Fitting a minibinder to a glycine- and alanine-rich site on a PrcB family protein

A surface rich in glycine and alanine offers few side chains to grip. Much of what it exposes is backbone, whose polar groups need new partners when a binder displaces their water. That was the problem at this site on a protease complex subunit PrcB family protein from Fulvivirga.

Target sequence: MKKLLASFALLLVLSGCSTDGDPQLETFTTAIEPIIIGQGNLYGNGEENISKQNLLINNVDDWNQIISKMNTVNTETDNFSETDIDFSTHQIIAIFDDIKSTGGYSLELNLTQESQRIVAEITSQAFEGAAITVITQPYLIVSIPQSDLPVVFQ

The binder had 66 residues, with three helices and a short strand near its C terminus.

Starting sequence: DDAYLRRELRKYLREALSDVDMSPDNFDELVDDTFDELKRRGIGAEDPNLEEKIKEFIRENVVFRQ

In silico complex, binder last:
Amino acid sequence: MKKLLASFALLLVLSGCSTDGDPQLETFTTAIEPIIIGQGNLYGNGEENISKQNLLINNVDDWNQIISKMNTVNTETDNFSETDIDFSTHQIIAIFDDIKSTGGYSLELNLTQESQRIVAEITSQAFEGAAITVITQPYLIVSIPQSDLPVVFQ
Amino acid sequence: DDAYLRRELRKYLREALSDVDMSPDNFDELVDDTFDELKRRGIGAEDPNLEEKIKEFIRENVVFRQ
């Protein structure tokens, strides 16, 4: 195993025994490469009425509700790579940041599959140099395959 | 057309920001943000006062962070 370390007892034999209690995980983490559905900023001065939040969307009704809100002021989802999502095979992660007083903010998402969960690590980036002085709300919306593993936002 | 508007925006943003240290990716993002905002304001490549409106936007609506 190229990447493993296990700092637990034992033993490691490498047969991979589970122990009593929570097994010591020999974790092999794998990056997930999502399909980017949309990435940008809302420009409605908060009239879209979307709070800072991280969403896991698993059905068409919740998806259509988000689309409708994002299109409250501008036709924001016209930029999306796709809007017709097959929720039998895919799920949506939608990240909305706080409203900002300028442009130049963006969101990054790093997705990692671990043995018992998918970790969604979110980073807010601020501009360097120059930005426009327009009220913005950053968002990032991606599609990933369905999974039995829970998604944990960090 | 949109290509003409973007080219004019790059030109004037580069002139205005010649002394600002920013990455090419951050500059490209600023160009995109400016382009999109001008379009939301109804300012397009066909505007007879395009140059003046671009320069005014940059003076009034671009902020620097060091």

Every structure and binding outcome here was predicted, and none was measured. Each design was made from, and compared with, the best one so far, called the baseline.

Arg65→Glu, in the binder's tail, was predicted to strengthen binding. Arginine had rested against target Phe127 and shared a backbone hydrogen bond with target Gly129. Glutamate kept that bond and also engaged the Gly129 backbone through its side chain, while binder Asn26 gained a hydrogen bond to target Glu128. A carboxylate can accept a bond from a backbone NH, which may explain its advantage over arginine. The edit was kept.

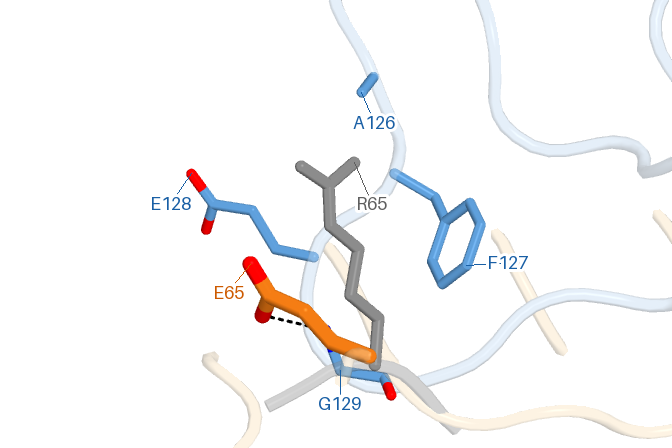
Arg65→Glu beside target Phe127, Glu128 and Gly129, with the old side chain in gray, the new one in orange and target residues in blue. The close-ups each come from a single predicted structure, whose polar contacts are dashed; the text follows the consensus of the predictions, so the two can differ.

Asp21→Asn, in the loop after the first helix, left the modelled interface essentially unchanged. Both side chains only grazed target Gly129, so the charge here apparently mattered little. The baseline retained aspartate.

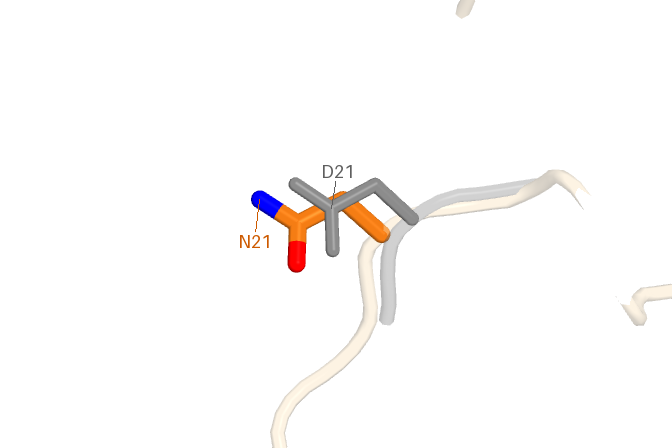
Asp21→Asn, with no target residue near enough to be drawn.

With Leu30→Gly/Asn61→His, the modelled interface improved. Leucine, in the second helix, had leaned on target Ala130 and Ala131, whereas glycine merely brushed Ile132. In the third helix, histidine preserved asparagine's backbone pairing with target Thr133 and added hydrogen bonds involving that residue's backbone and hydroxyl. Binder Asn26 now bonded to the backbone of target Glu128 and Ala130, and binder Glu29 to target Asn41, although some packing elsewhere was lost. Removing leucine may have let the helix settle closer while histidine secured Thr133, but neither edit was tested alone. Both entered the baseline.

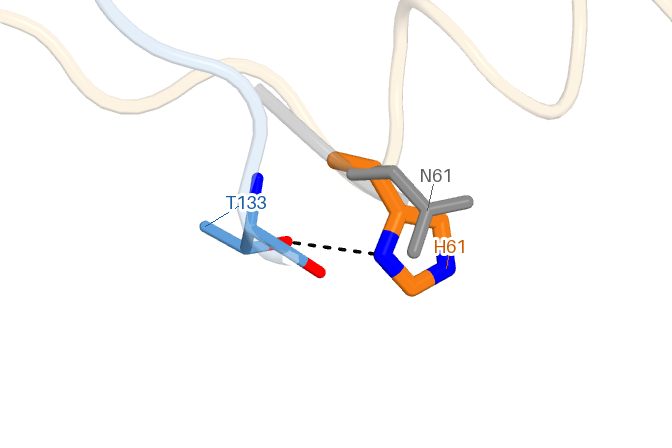
Asn61→His beside target Thr133.

Val20→Leu/Asp33→Asn was predicted to weaken binding severely. In the baseline, the loop residue Val20 touched target Gly129, while Asp33, in the second helix, hydrogen-bonded to target Tyr43 and lay against Tyr43, Ile132 and Val134. The edited binder could not be placed reliably, so there were no new contacts to interpret. Extra bulk in the loop or the loss of charge could have been responsible, and both edits were dropped.

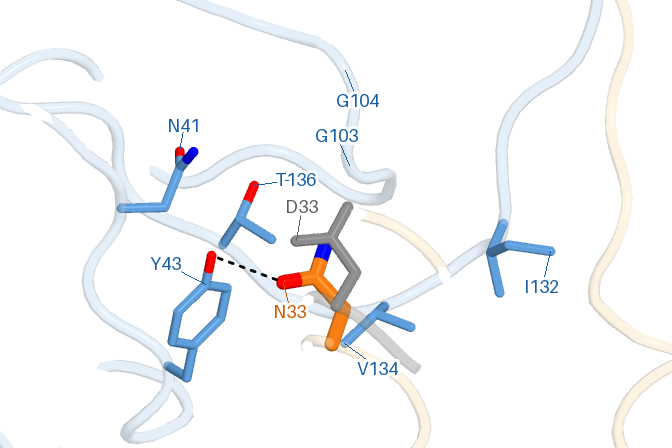
Asp33→Asn among target residues including Tyr43, Ile132 and Val134.

Asn26→Arg, in the second helix, made the modelled interface deteriorate. Asparagine had bridged the backbone of target Glu128 and Ala130, but arginine held only Ala130. Hydrogen bonds from binder Glu29 and Arg40 to the backbone of target Gly104 and Tyr43, respectively, also disappeared. A short amide that can both donate and accept probably suited this stretch better than a long, charged donor. Asn26 stayed.

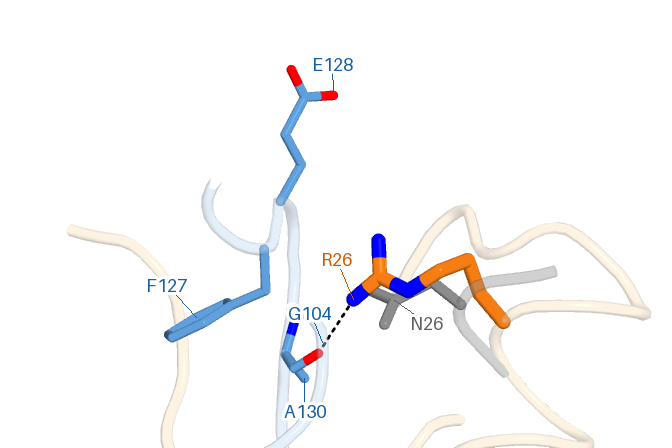
Asn26→Arg with target Gly104, Phe127, Glu128 and Ala130.

Asp33→Tyr was predicted to weaken binding greatly. The ring still met target Tyr43, Ile132 and Val134, but the hydrogen bond to Tyr43 was gone and the binder shifted. New contacts formed around target Phe127 and Ala130, while binder Val20 left Gly129 and binder Asn26 released the Glu128 backbone. The bulky ring seemed to fit only by displacing the rest of the interface, and it was rejected.

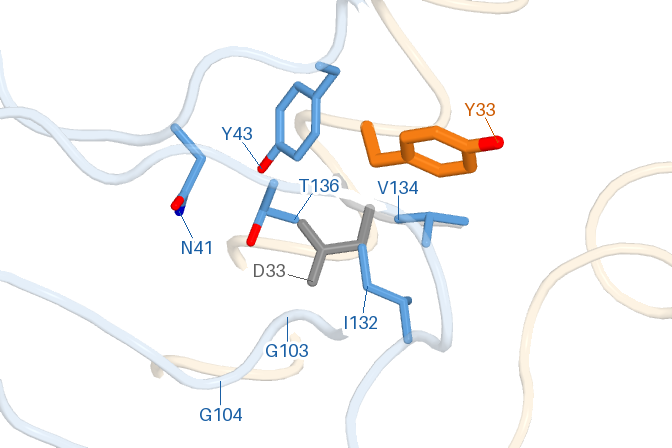
Asp33→Tyr with nearby target residues, including Asn41, Tyr43, Ile132 and Val134.

After Asp33→Gly/Glu37→Gln, the modelled interface deteriorated sharply. These edits removed the side chain that bonded to target Tyr43 and neutralized the one, a helical turn away, that touched target Val134. No dependable arrangement of the complex emerged. Glycine may also have loosened the helix, but the effects of the two edits could not be separated. Neither was carried forward.

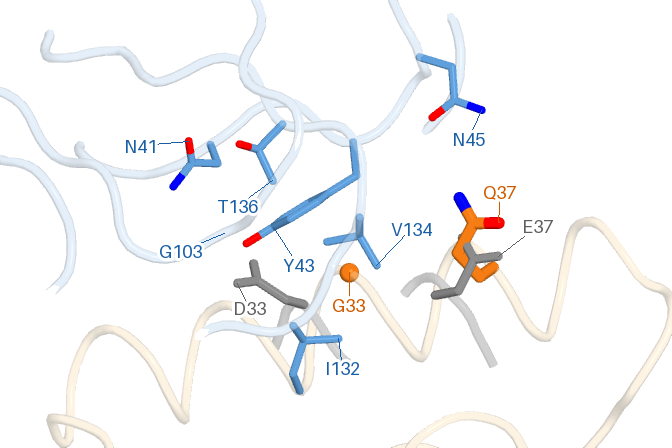
Asp33→Gly/Glu37→Gln near target Tyr43, Asn45, Ile132 and Val134.

Asp33→Glu weakened predicted binding by a large margin. The charge was the same, but the longer side chain left target Tyr43 for Gly103 and a hydrogen bond to the Gly104 backbone, while still touching Ile132. Binder Asn26 lost its hold on the backbone of target Glu128 and Ala130, bonding to the Glu128 side chain instead. Reach evidently mattered here, since negative charge alone was not enough. The baseline kept aspartate.

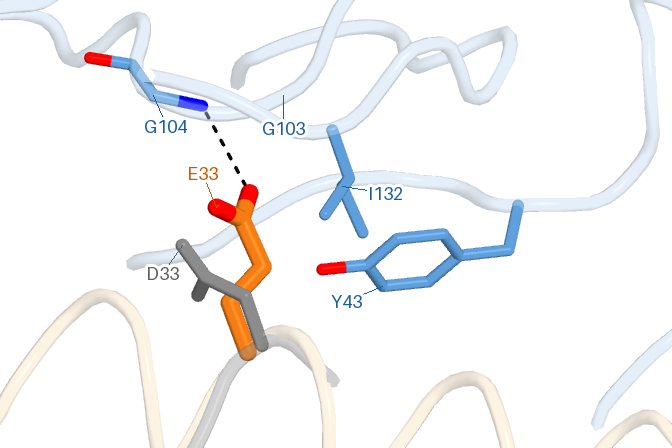
Asp33→Glu, with the old binder laid onto the new pose, beside target Tyr43, Gly103, Gly104 and Ile132.

The modelled interface deteriorated with Val62→Ala, in the binder's strand. Valine had only skimmed target Ala130, Ala131 and Ile132, and alanine still skimmed the latter two, so direct contacts explained little. The neighbouring binder Val63 lost touch with target Phe127. Valine favors strand geometry and may have helped position this segment, and it was retained.

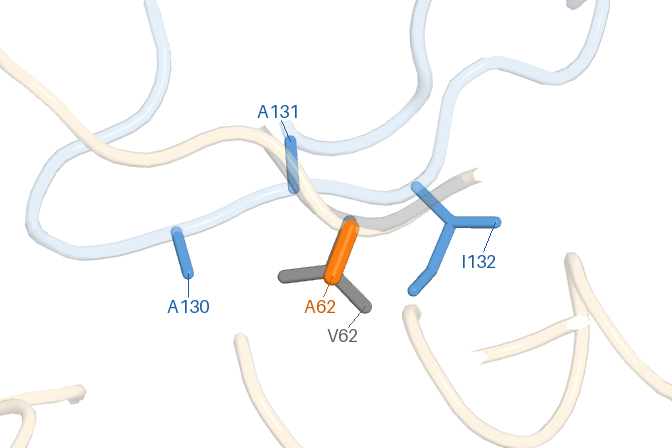
Val62→Ala alongside target Ala130, Ala131 and Ile132.

Asp36→Ser, in the second helix, was predicted to strengthen binding. Both residues sat against target Tyr43. Elsewhere, binder Asp33 lost contact with target Val134, and binder Arg40 lost its bond to the Tyr43 backbone, so the contacts did not account for the gain. One possibility is that a small neutral hydroxyl was cheaper than a carboxylate to shield from water beside the ring. Ser36 joined the baseline.

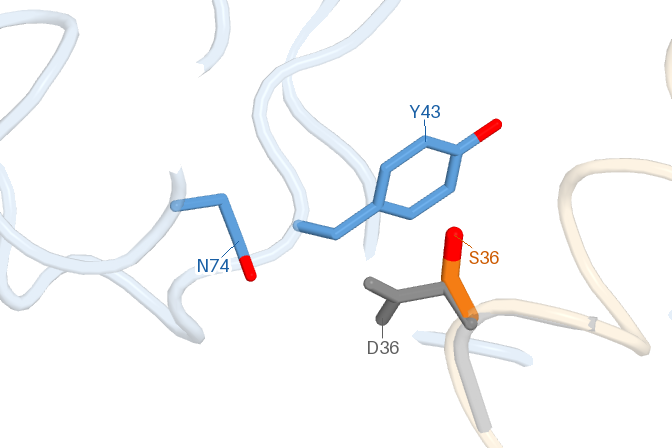
Asp36→Ser with target Tyr43 and Asn74.

Asp33→Ser was predicted to weaken binding. Serine touched target Tyr43 and Val134 but gave up aspartate's hydrogen bond to Tyr43 and its contact with Ile132. Binder Glu29 switched its hydrogen bond from target Asn41 to Tyr43. As with tyrosine and glutamate at position 33, the decline accompanied loss of that position's bond to Tyr43, suggesting that aspartate's geometry was hard to replace. The edit was set aside.

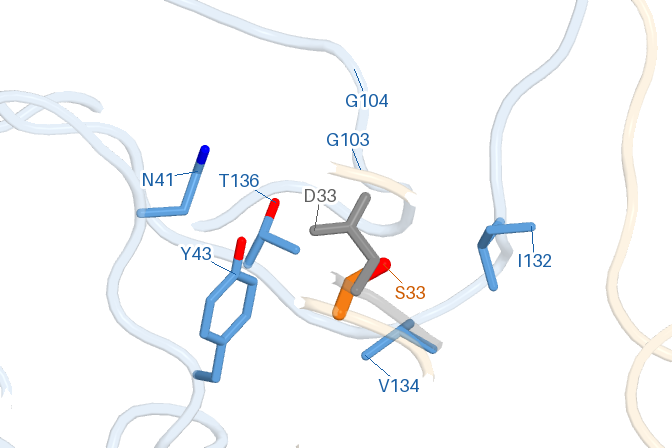
Asp33→Ser among target residues including Asn41, Tyr43, Ile132 and Val134.

Val63→Ala, in the strand, made no appreciable difference to predicted binding. Alanine gave up valine's packing against target Phe127, Ala131 and Thr133, yet preserved the backbone hydrogen bond with Ala131. This position therefore seemed to work mainly through its main chain. With nothing gained, valine remained in the baseline.

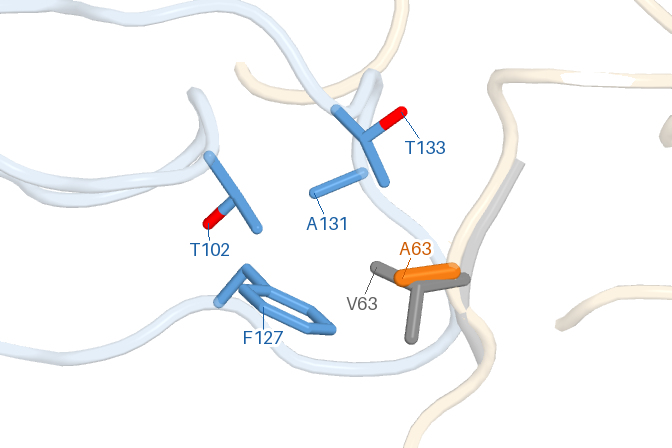
Val63→Ala with target Thr102, Phe127, Ala131 and Thr133.

Gly30→Val caused the modelled interface to deteriorate markedly. Valine made fuller contact with target Ile132 than glycine had, and binder Leu17 regained contact with target Ala130. However, binder Asn26 lost the backbone of target Glu128, and binder Val63 parted from target Phe127. A branched side chain probably acted as a wedge between helix and target, consistent with the earlier gain in the design that removed Leu30. Glycine was kept.

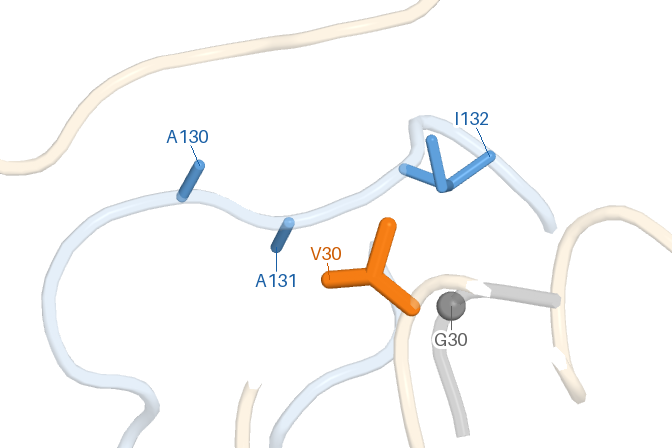
Gly30→Val next to target Ala130, Ala131 and Ile132.

Glu29→Lys/Glu65→Leu was predicted to weaken binding substantially. From the second helix, Glu29 had hydrogen-bonded to target Asn41 and the Gly104 backbone, whereas lysine made only a glancing contact with target Ser106. Leu65 still lay along target Phe127, Glu128 and Gly129 and kept the backbone pairing, but lacked glutamate's side-chain bond to Gly129. Binder Val63 also lost packing. Each edit removed a hydrogen-bond acceptor, so either could have contributed, and both glutamates stayed.

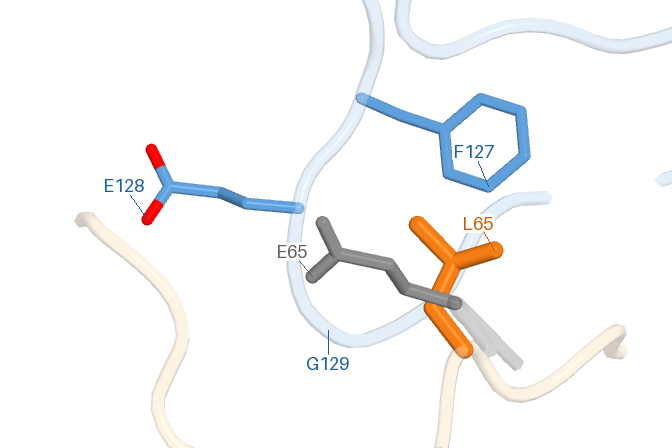
Glu65→Leu beside target Phe127, Glu128 and Gly129.

With Val20→Tyr/Glu37→Trp, the modelled interface deteriorated steeply. Tyrosine met target Ala130 where valine had met Gly129, and tryptophan touched target Val134 as glutamate had. More packing appeared around Val134, but binder Glu65 lost its side-chain bond to target Gly129, and binder Val63 lost target Phe127. One or both rings may have pushed the binder's strand and tail out of position. The pair was discarded.

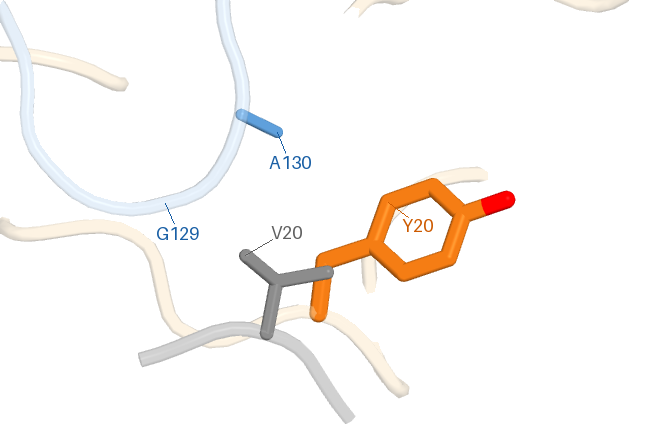
Val20→Tyr near target Gly129 and Ala130.

Phe64→Pro, in the strand, weakened predicted binding. Phenylalanine had covered target Ala130, while proline scarcely reached Gly129 and Ala130. Both binder neighbours suffered too, with Val63 losing target Phe127 and Glu65 losing its side-chain bond to Gly129. Besides removing the aromatic surface, proline's constrained backbone probably distorted the strand. The edit was not kept.

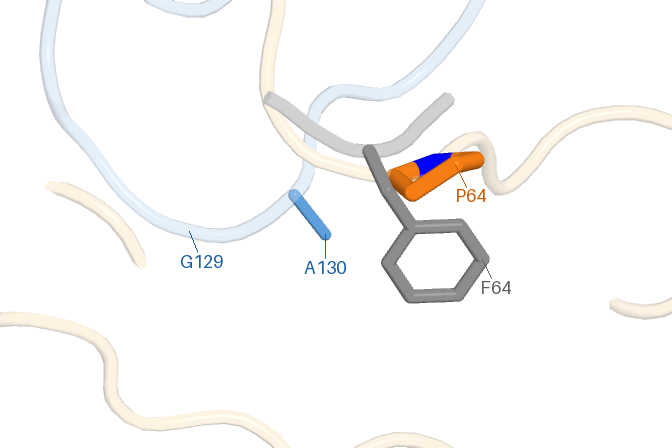
Phe64→Pro beside target Gly129 and Ala130.

The best design overall carried Leu30→Gly/Asp36→Ser/Asn61→His/Arg65→Glu. It was predicted to bind far more strongly than the starting design, and its interface was modelled with confidence.

Final sequence: DDAYLRRELRKYLREALSDVDMSPDNFDEGVDDTFSELKRRGIGAEDPNLEEKIKEFIREHVVFEQ

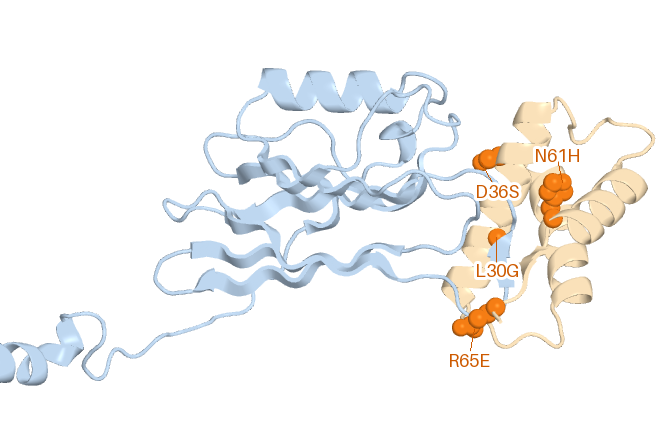
The whole final complex, with the target in pale blue, the binder in pale orange and side chains that differ from the start as orange spheres.

The predictions favored a binder that followed the target's backbone from Glu128 to Thr133 and supplied it with hydrogen-bond partners. Binder His61, Val63 and Glu65 paired through their main chains with target Thr133, Ala131 and Gly129, respectively. The preferred side chains at 61 and 65 added hydrogen bonds of their own, while position 63 tolerated alanine. Strand-friendly Val62 and Phe64 did better than their replacements, and the short amide of binder Asn26 bridged target Glu128 and Ala130.

Along the binder's second helix, the predictions favored aspartate at 33 to bond with target Tyr43, glycine at 30 facing target Ile132, and a small neutral serine at 36. An acceptor at 29, for target Asn41 and Gly104, also looked useful, although its evidence, like that for His61, came from paired edits. The changes to avoid were replacing Asp33, even with glutamate, adding bulk at 30, placing arginine at 26, putting proline in the strand, and introducing large rings at 20 and 37 together. On this site, the models generally preferred a close fit and well-placed polar groups to added hydrophobic bulk.